Researcher: How does a small helical binder hold a surface where lysines, arginines and acidic side chains are mixed with a few hydrophobic ones? That is the problem posed by TsaE, a tRNA threonylcarbamoyladenosine biosynthesis protein from Aerococcaceae.

The target sequence: MSYKITHSAEETKQIAAELAQLIEPGKVISLKGNLGSGKTTFSQGFAKALGIKRAVKSPTYTIVKHYPLGEQGKLFNHIDAYRLEEGGAESIDLESFINDDTITLIEWAEFVIDYMPETYLEIELEAVDNDERKIQVRTVGQSDDYDQLRKEWTQNWKGL

The starting minibinder: RETLRERLRKVLRIYLEDFRGYLEYRRKHPDRLSRRSQRRMYENFLRDLEEDLFDEIEEVFRQQ

In silico complex, binder last:
């Protein structure tokens, strides 16, 4: 498993933007990390590089937000499943809005694991030091498309 | 230095562009969002617009 160390919020946003420049509609990303791990910073860099001009915040209370990707009939879905630990995942209709015309970023996906697709990219963020964050990624399930995306994104990252 | 009017106009343009994007998605994919998801999308759009407008207003007054 390869990893990247970032040394600032700007660097974390840039790494996220690189993924956004490679990703195509239809992909699902699970974003893992505790408070302070850089998930919000990553999400902001990712969404901005997709062309989203609104401020992007983790939708912890609203759980799901949809953002159009221009006027092309595509959406970016941003989900924070934190409040679903004790139930309610059925009510968000996850499977109805994940499709070939959407890019979906899910925080706390373990609380909606029964509704996740069979394949997706899993990114883990960890605070290492004050300003340093460690970013790791793996493919969940079997998918040449996700493997290729992951390999292109991480081609110059450090190996284990 | 931006005036309050200029700041609010920028927010409104962003949200108008997004509104057109939502309409295009729904037009192309009329059955992909449930009625519940459509209501959630609309309610969140209005809440976010209101918050962003008030954030700009508060920012201008904080700089006085």
């Amino acid at each position: 498993m390869s990893y990247k160390i970032t040394h600032s919020a700007e660097e974390t946003k840039q790494i996220a933007a690189e993924l956004a420049q490679l990703i195509e509609p239809g992909k699902v990303i699970s974003l893992k990390g505790n408070l302070g791990s850089g998930k919000t910073t990553f999400s902001q860099g990712f969404a901005k590089a997709l062309g989203i001009k609104r401020a992007v915040k983790s939708p912890t209370y609203t759980i799901v937000k949809h953002y159009p990707l221009g006027e092309q009939g595509k959406l970016f879905n941003h989900i924070d499943a934190y409040r679903l630990e004790e139930g309610g995942a059925e009510s968000i209709d996850l499977e109805s809005f994940i499709n070939d015309d959407t890019i979906t970023l899910i925080e706390w996906a373990e609380f909606v694991i029964d509704y996740m697709p069979e394949t997706y990219l899993e990114i883990e963020l960890e605070a290492v030091d004050n300003d340093e964050r460690k970013i790791q990624v793996r493919t969940v399930g079997q998918s040449d498309d996700y493997d290729q995306l992951r390999k292109e994104w991480t081609q110059n990252w450090k190996g284990l | 230095r931006e005036t309050l009017r200029e700041r609010l106009r920028k927010v409104l343009r962003i949200y108008l562009e997004d509104f057109r994007g939502y309409l295009e998605y729904r037009r192309k994919h009329p059955d992909r969002l449930s009625r519940r998801s459509q209501r959630r999308m609309y309610e969140n759009f209005l809440r976010d617009l209101e918050e962003d407008l008030f954030d700009e207003i508060e920012e201008v007054f904080r700089q006085q």

Modeller: The structures and outcomes here are all computed, with no affinity measured. Each mutant is compared with the parent, the best design so far.

Researcher: What does Y25→V in the binder's first helix do? The tyrosine lies against target G73, K74 and L75 and hydrogen-bonds to N99.

Modeller: It ranks far worse, with no reliable binding pose. Valine probably cannot span that patch, and it has no hydroxyl for N99.

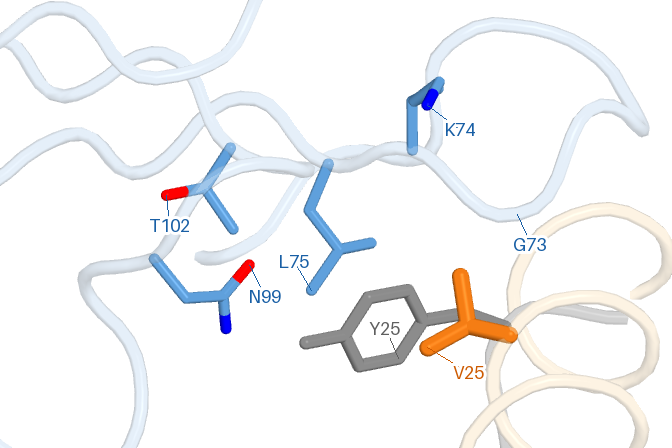
Y25→V on the parent's pose near target G73, K74, L75 and N99, with the old side chain gray, the new orange and target residues blue. In every panel, a dashed line is a polar contact in that particular model; the description keeps to bonds found in a majority of the models.

Researcher: And G21→S, in the same helix? The glycine only grazes target P68, G70 and E71.

Modeller: Predicted affinity falls sharply, and the placement becomes uncertain. The helix may sit too close to that loop to admit even serine.

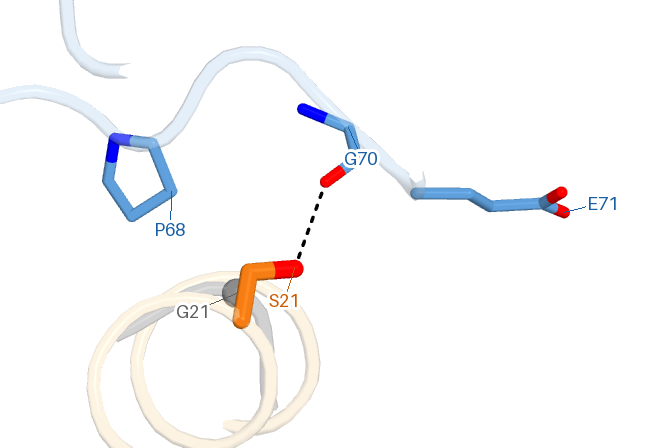
G21→S near target P68, G70 and E71.

Researcher: In the second helix, M41 rests on target H66. What about M41→K?

Modeller: That is predicted to be strongly deleterious. No dependable complex emerges, perhaps because a charge is costly to bury where methionine fits.

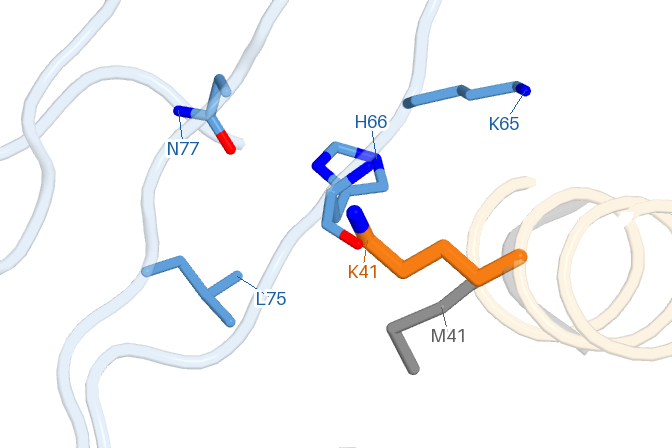
M41→K on the parent's pose near target K65, H66 and L75.

Researcher: R32, in the binder's connecting loop, touches target N99. How does R32→L fare?

Modeller: It scores far below the parent, without a settled pose. This spot may need a long polar side chain.

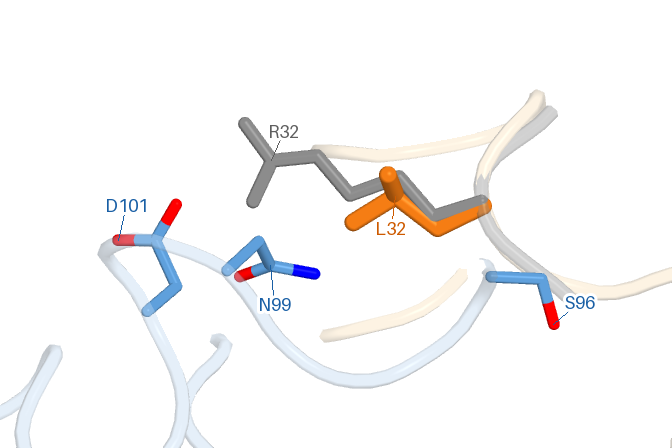
R32→L on the parent's pose near target S96, N99 and D101.

Researcher: What about R20→L? That first-helix arginine leans on target E71.

Modeller: It ranks much worse, and the docking is unclear. Leucine presumably gives up a useful attraction to the glutamate.

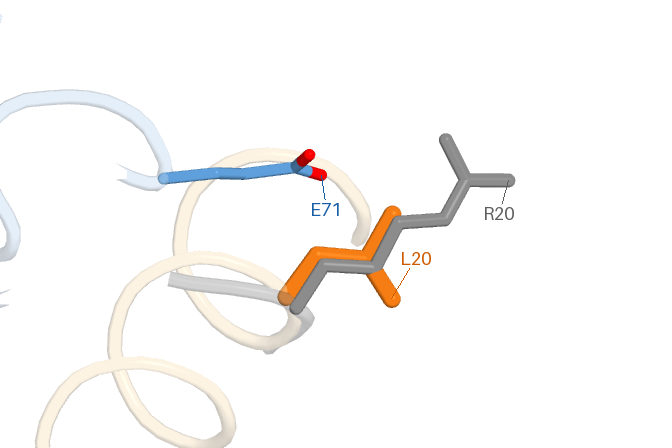
R20→L on the parent's pose beside target E71.

Researcher: Y15, also in the first helix, packs against target R54. What does Y15→R do?

Modeller: Predicted affinity drops steeply, leaving no trustworthy pose. An aromatic ring can lie against arginine, a fit that a second positive charge probably spoils.

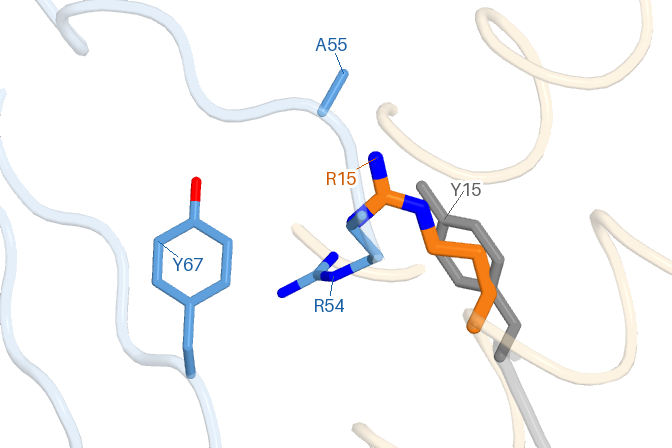
Y15→R on the parent's pose near target R54, A55 and Y67.

Researcher: And R36→Y? This second-helix arginine hydrogen-bonds to the backbone of target S91.

Modeller: The swap is predicted to be neutral and is not kept. Tyrosine makes no lasting contact, so the original bond seems dispensable.

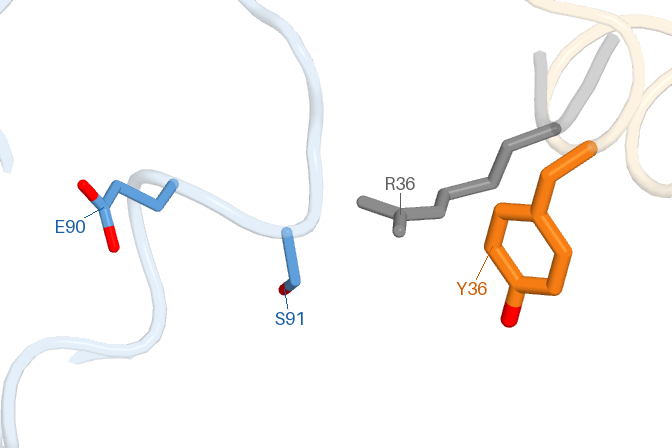
R36→Y near target E90 and S91.

Researcher: E24, in the first helix, sits against target E71 and G73. What happens with E24→A?

Modeller: It ranks better and becomes the parent. Alanine still touches E71, and binder R20 gains a salt bridge to that glutamate. Removing a neighbouring negative charge probably eases repulsion and favors the pairing.

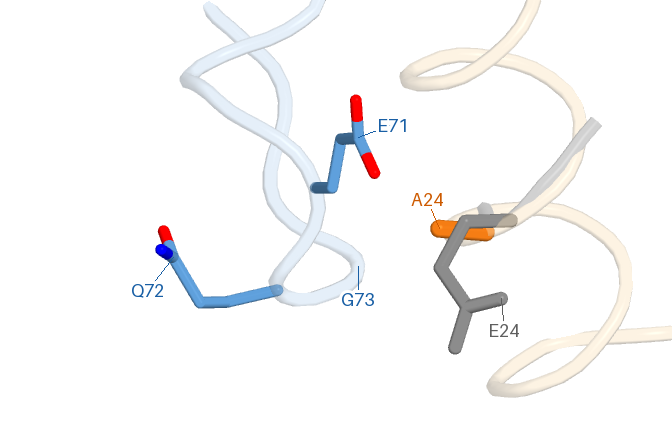
E24→A near target E71, Q72 and G73.

Researcher: Then A24→Y, replacing the alanine that touches target E71?

Modeller: That scores far below the new parent, with no convincing pose. Tyrosine is uncharged too, so bulk is the likely trouble.

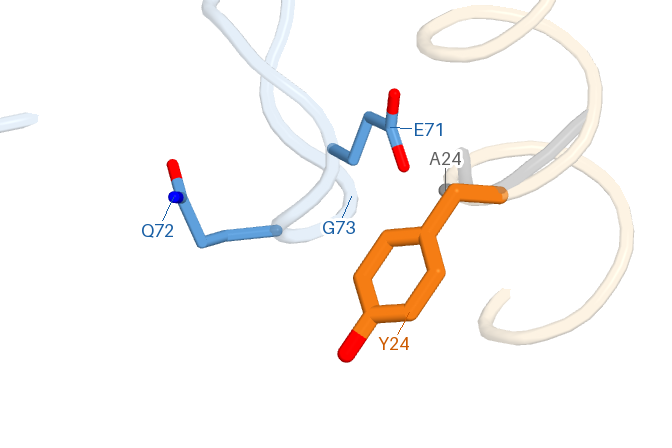
A24→Y on the parent's pose near target E71, Q72 and G73.

Researcher: In the parent's second helix, R40 lies on target V64. What about R40→S?

Modeller: It ranks about level, so arginine stays. Serine has no consistent partner, while binder N44 picks up packing against target K65, which may offset the loss.

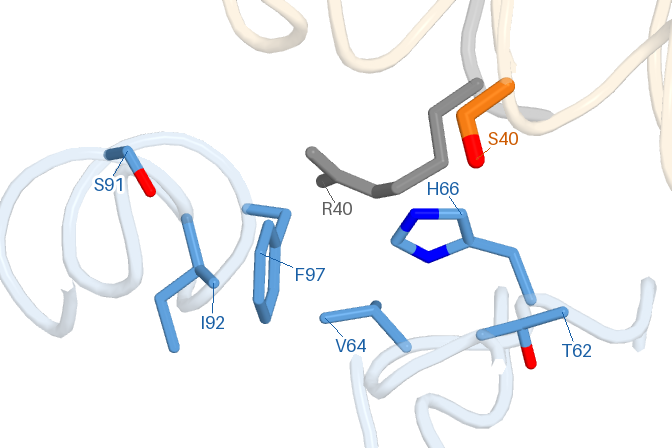
R40→S near target V64, S91 and I92.

Researcher: Loop residue H29 now touches and hydrogen-bonds to target D101. How does H29→K do?

Modeller: Predicted affinity falls a long way, and the pose is unresolved. Lysine could pair with aspartate, so the histidine's shape may matter more than charge.

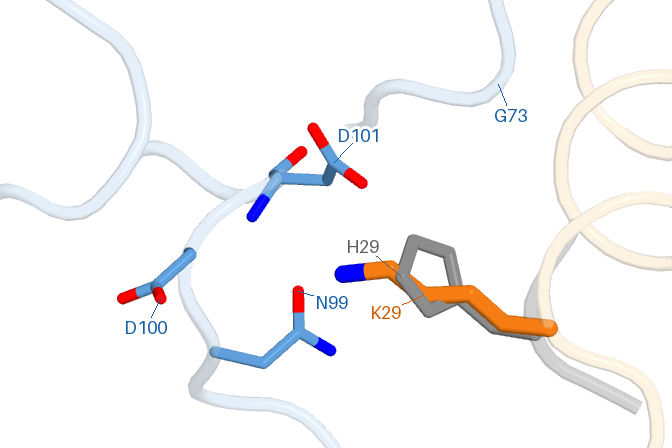
H29→K on the parent's pose near target N99, D100 and D101.

Researcher: And N44→K, in the second helix? The asparagine contacts target T62 and hydrogen-bonds to the V64 backbone.

Modeller: It is predicted to be highly deleterious, with no firm placement. Lysine likely overshoots that backbone and brings positive charge near target K65.

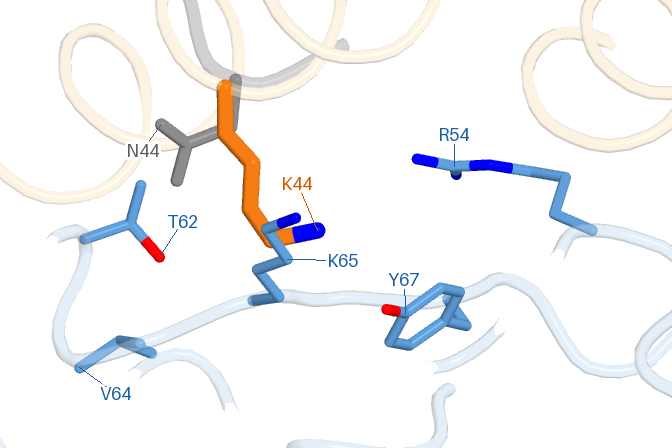
N44→K on the parent's pose near target T62, V64 and K65.

Researcher: In this parent, R32 hydrogen-bonds to the backbone of target I98. What does R32→P do?

Modeller: The mutant ranks far worse and finds no clear pose. Like leucine, proline has no side-chain donor, which could explain both results. It may also distort the loop.

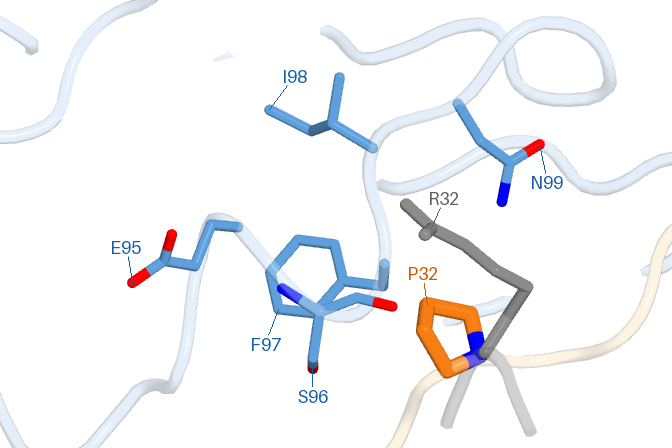
R32→P on the parent's pose near target S96, I98 and N99.

Researcher: What about Y15→D, where the ring packs against target R54?

Modeller: It scores well below the parent. Aspartate hardly reaches R54. Binder S37 gains a hydrogen bond to target D93, and binder D48 packs against R54, but packing is lost between binder I14, Y25 and N44 and target K53, K74 and T62, respectively. With either charge faring badly, the ring itself seems important.

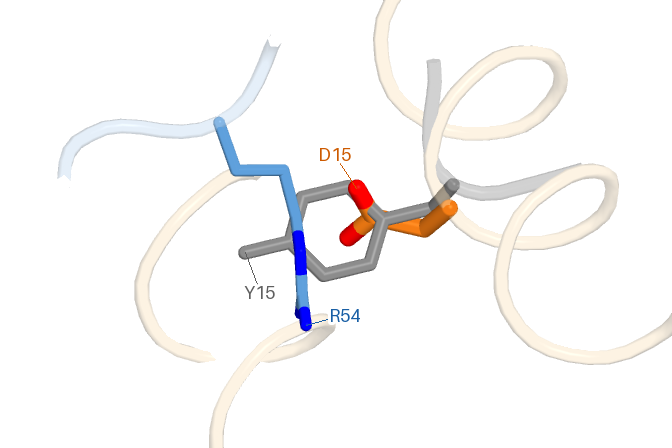
Y15→D beside target R54.

Researcher: L33, in the loop, rests against target F97. And L33→H?

Modeller: Predicted affinity plunges, and no pose is well supported. A polar ring is probably a poor substitute for leucine against phenylalanine.

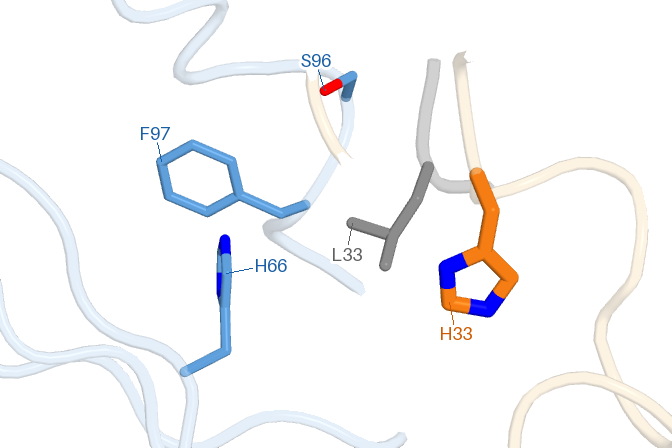
L33→H on the parent's pose near target H66, S96 and F97.

Researcher: What about Y22→L in the first helix? In this parent, the tyrosine packs on target P68.

Modeller: The swap is predicted to be beneficial and is kept. Leucine holds the P68 contact. Binder R40 gains a hydrogen bond to the target's S91 backbone, F45 meets target R54, and D55 forms a salt bridge with target K57. All three are in the second helix, so the smaller side chain may let that helix settle differently.

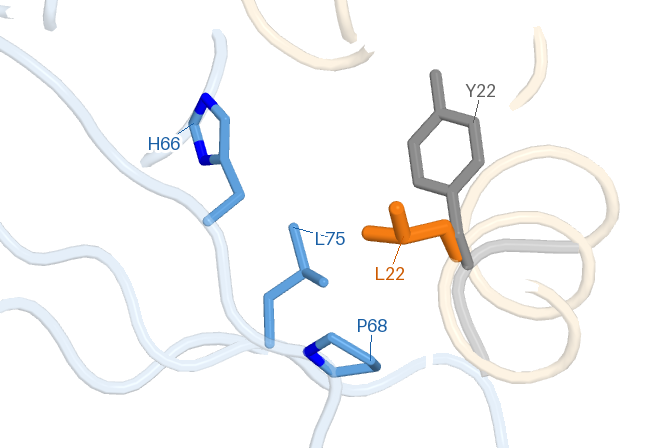
Y22→L near target H66, P68 and L75.

Researcher: Which design comes out best overall?

Modeller: The one carrying E24→A and Y22→L. It ranks far better than the start, and its predicted interface is confident.

Its sequence: RETLRERLRKVLRIYLEDFRGLLAYRRKHPDRLSRRSQRRMYENFLRDLEEDLFDEIEEVFRQQ

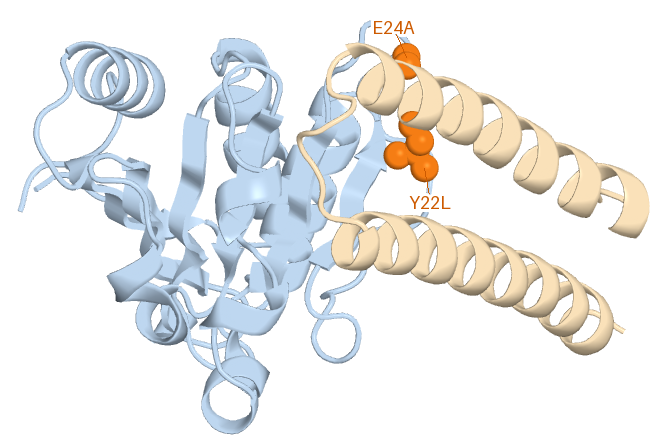
The final complex, with the target pale blue, the binder pale orange and the side chains that differ from the start as orange spheres.

Researcher: So what does this target want from a binder?

Modeller: The predictions favor aromatic rings at binder positions 15 and 25, against target R54 and the stretch from G73 to L75. They favor hydrophobic packing from L22 on target P68, L33 on F97 and M41 on H66. Beside the target's E71 loop, they prefer glycine at 21, alanine at 24 and arginine at 20.

Binder H29 and N44 supply hydrogen bonds to target D101 and the V64 backbone, and R32 is worth keeping although its partner varies. Binder E17, D18, D48 and D55 pair with target K53, R54, K65 and K57, respectively, though no mutant tests them. Positions 36 and 40 each tolerate the swap tried.

The predictions argue against extra bulk at 21, an acid or large ring at 24, charge at 15, 41 or 44, leucine or proline at 32, and a polar ring at 33. Opposite charge alone does not justify a swap, as Y15→D and H29→K suggest: the side chain also has to fit.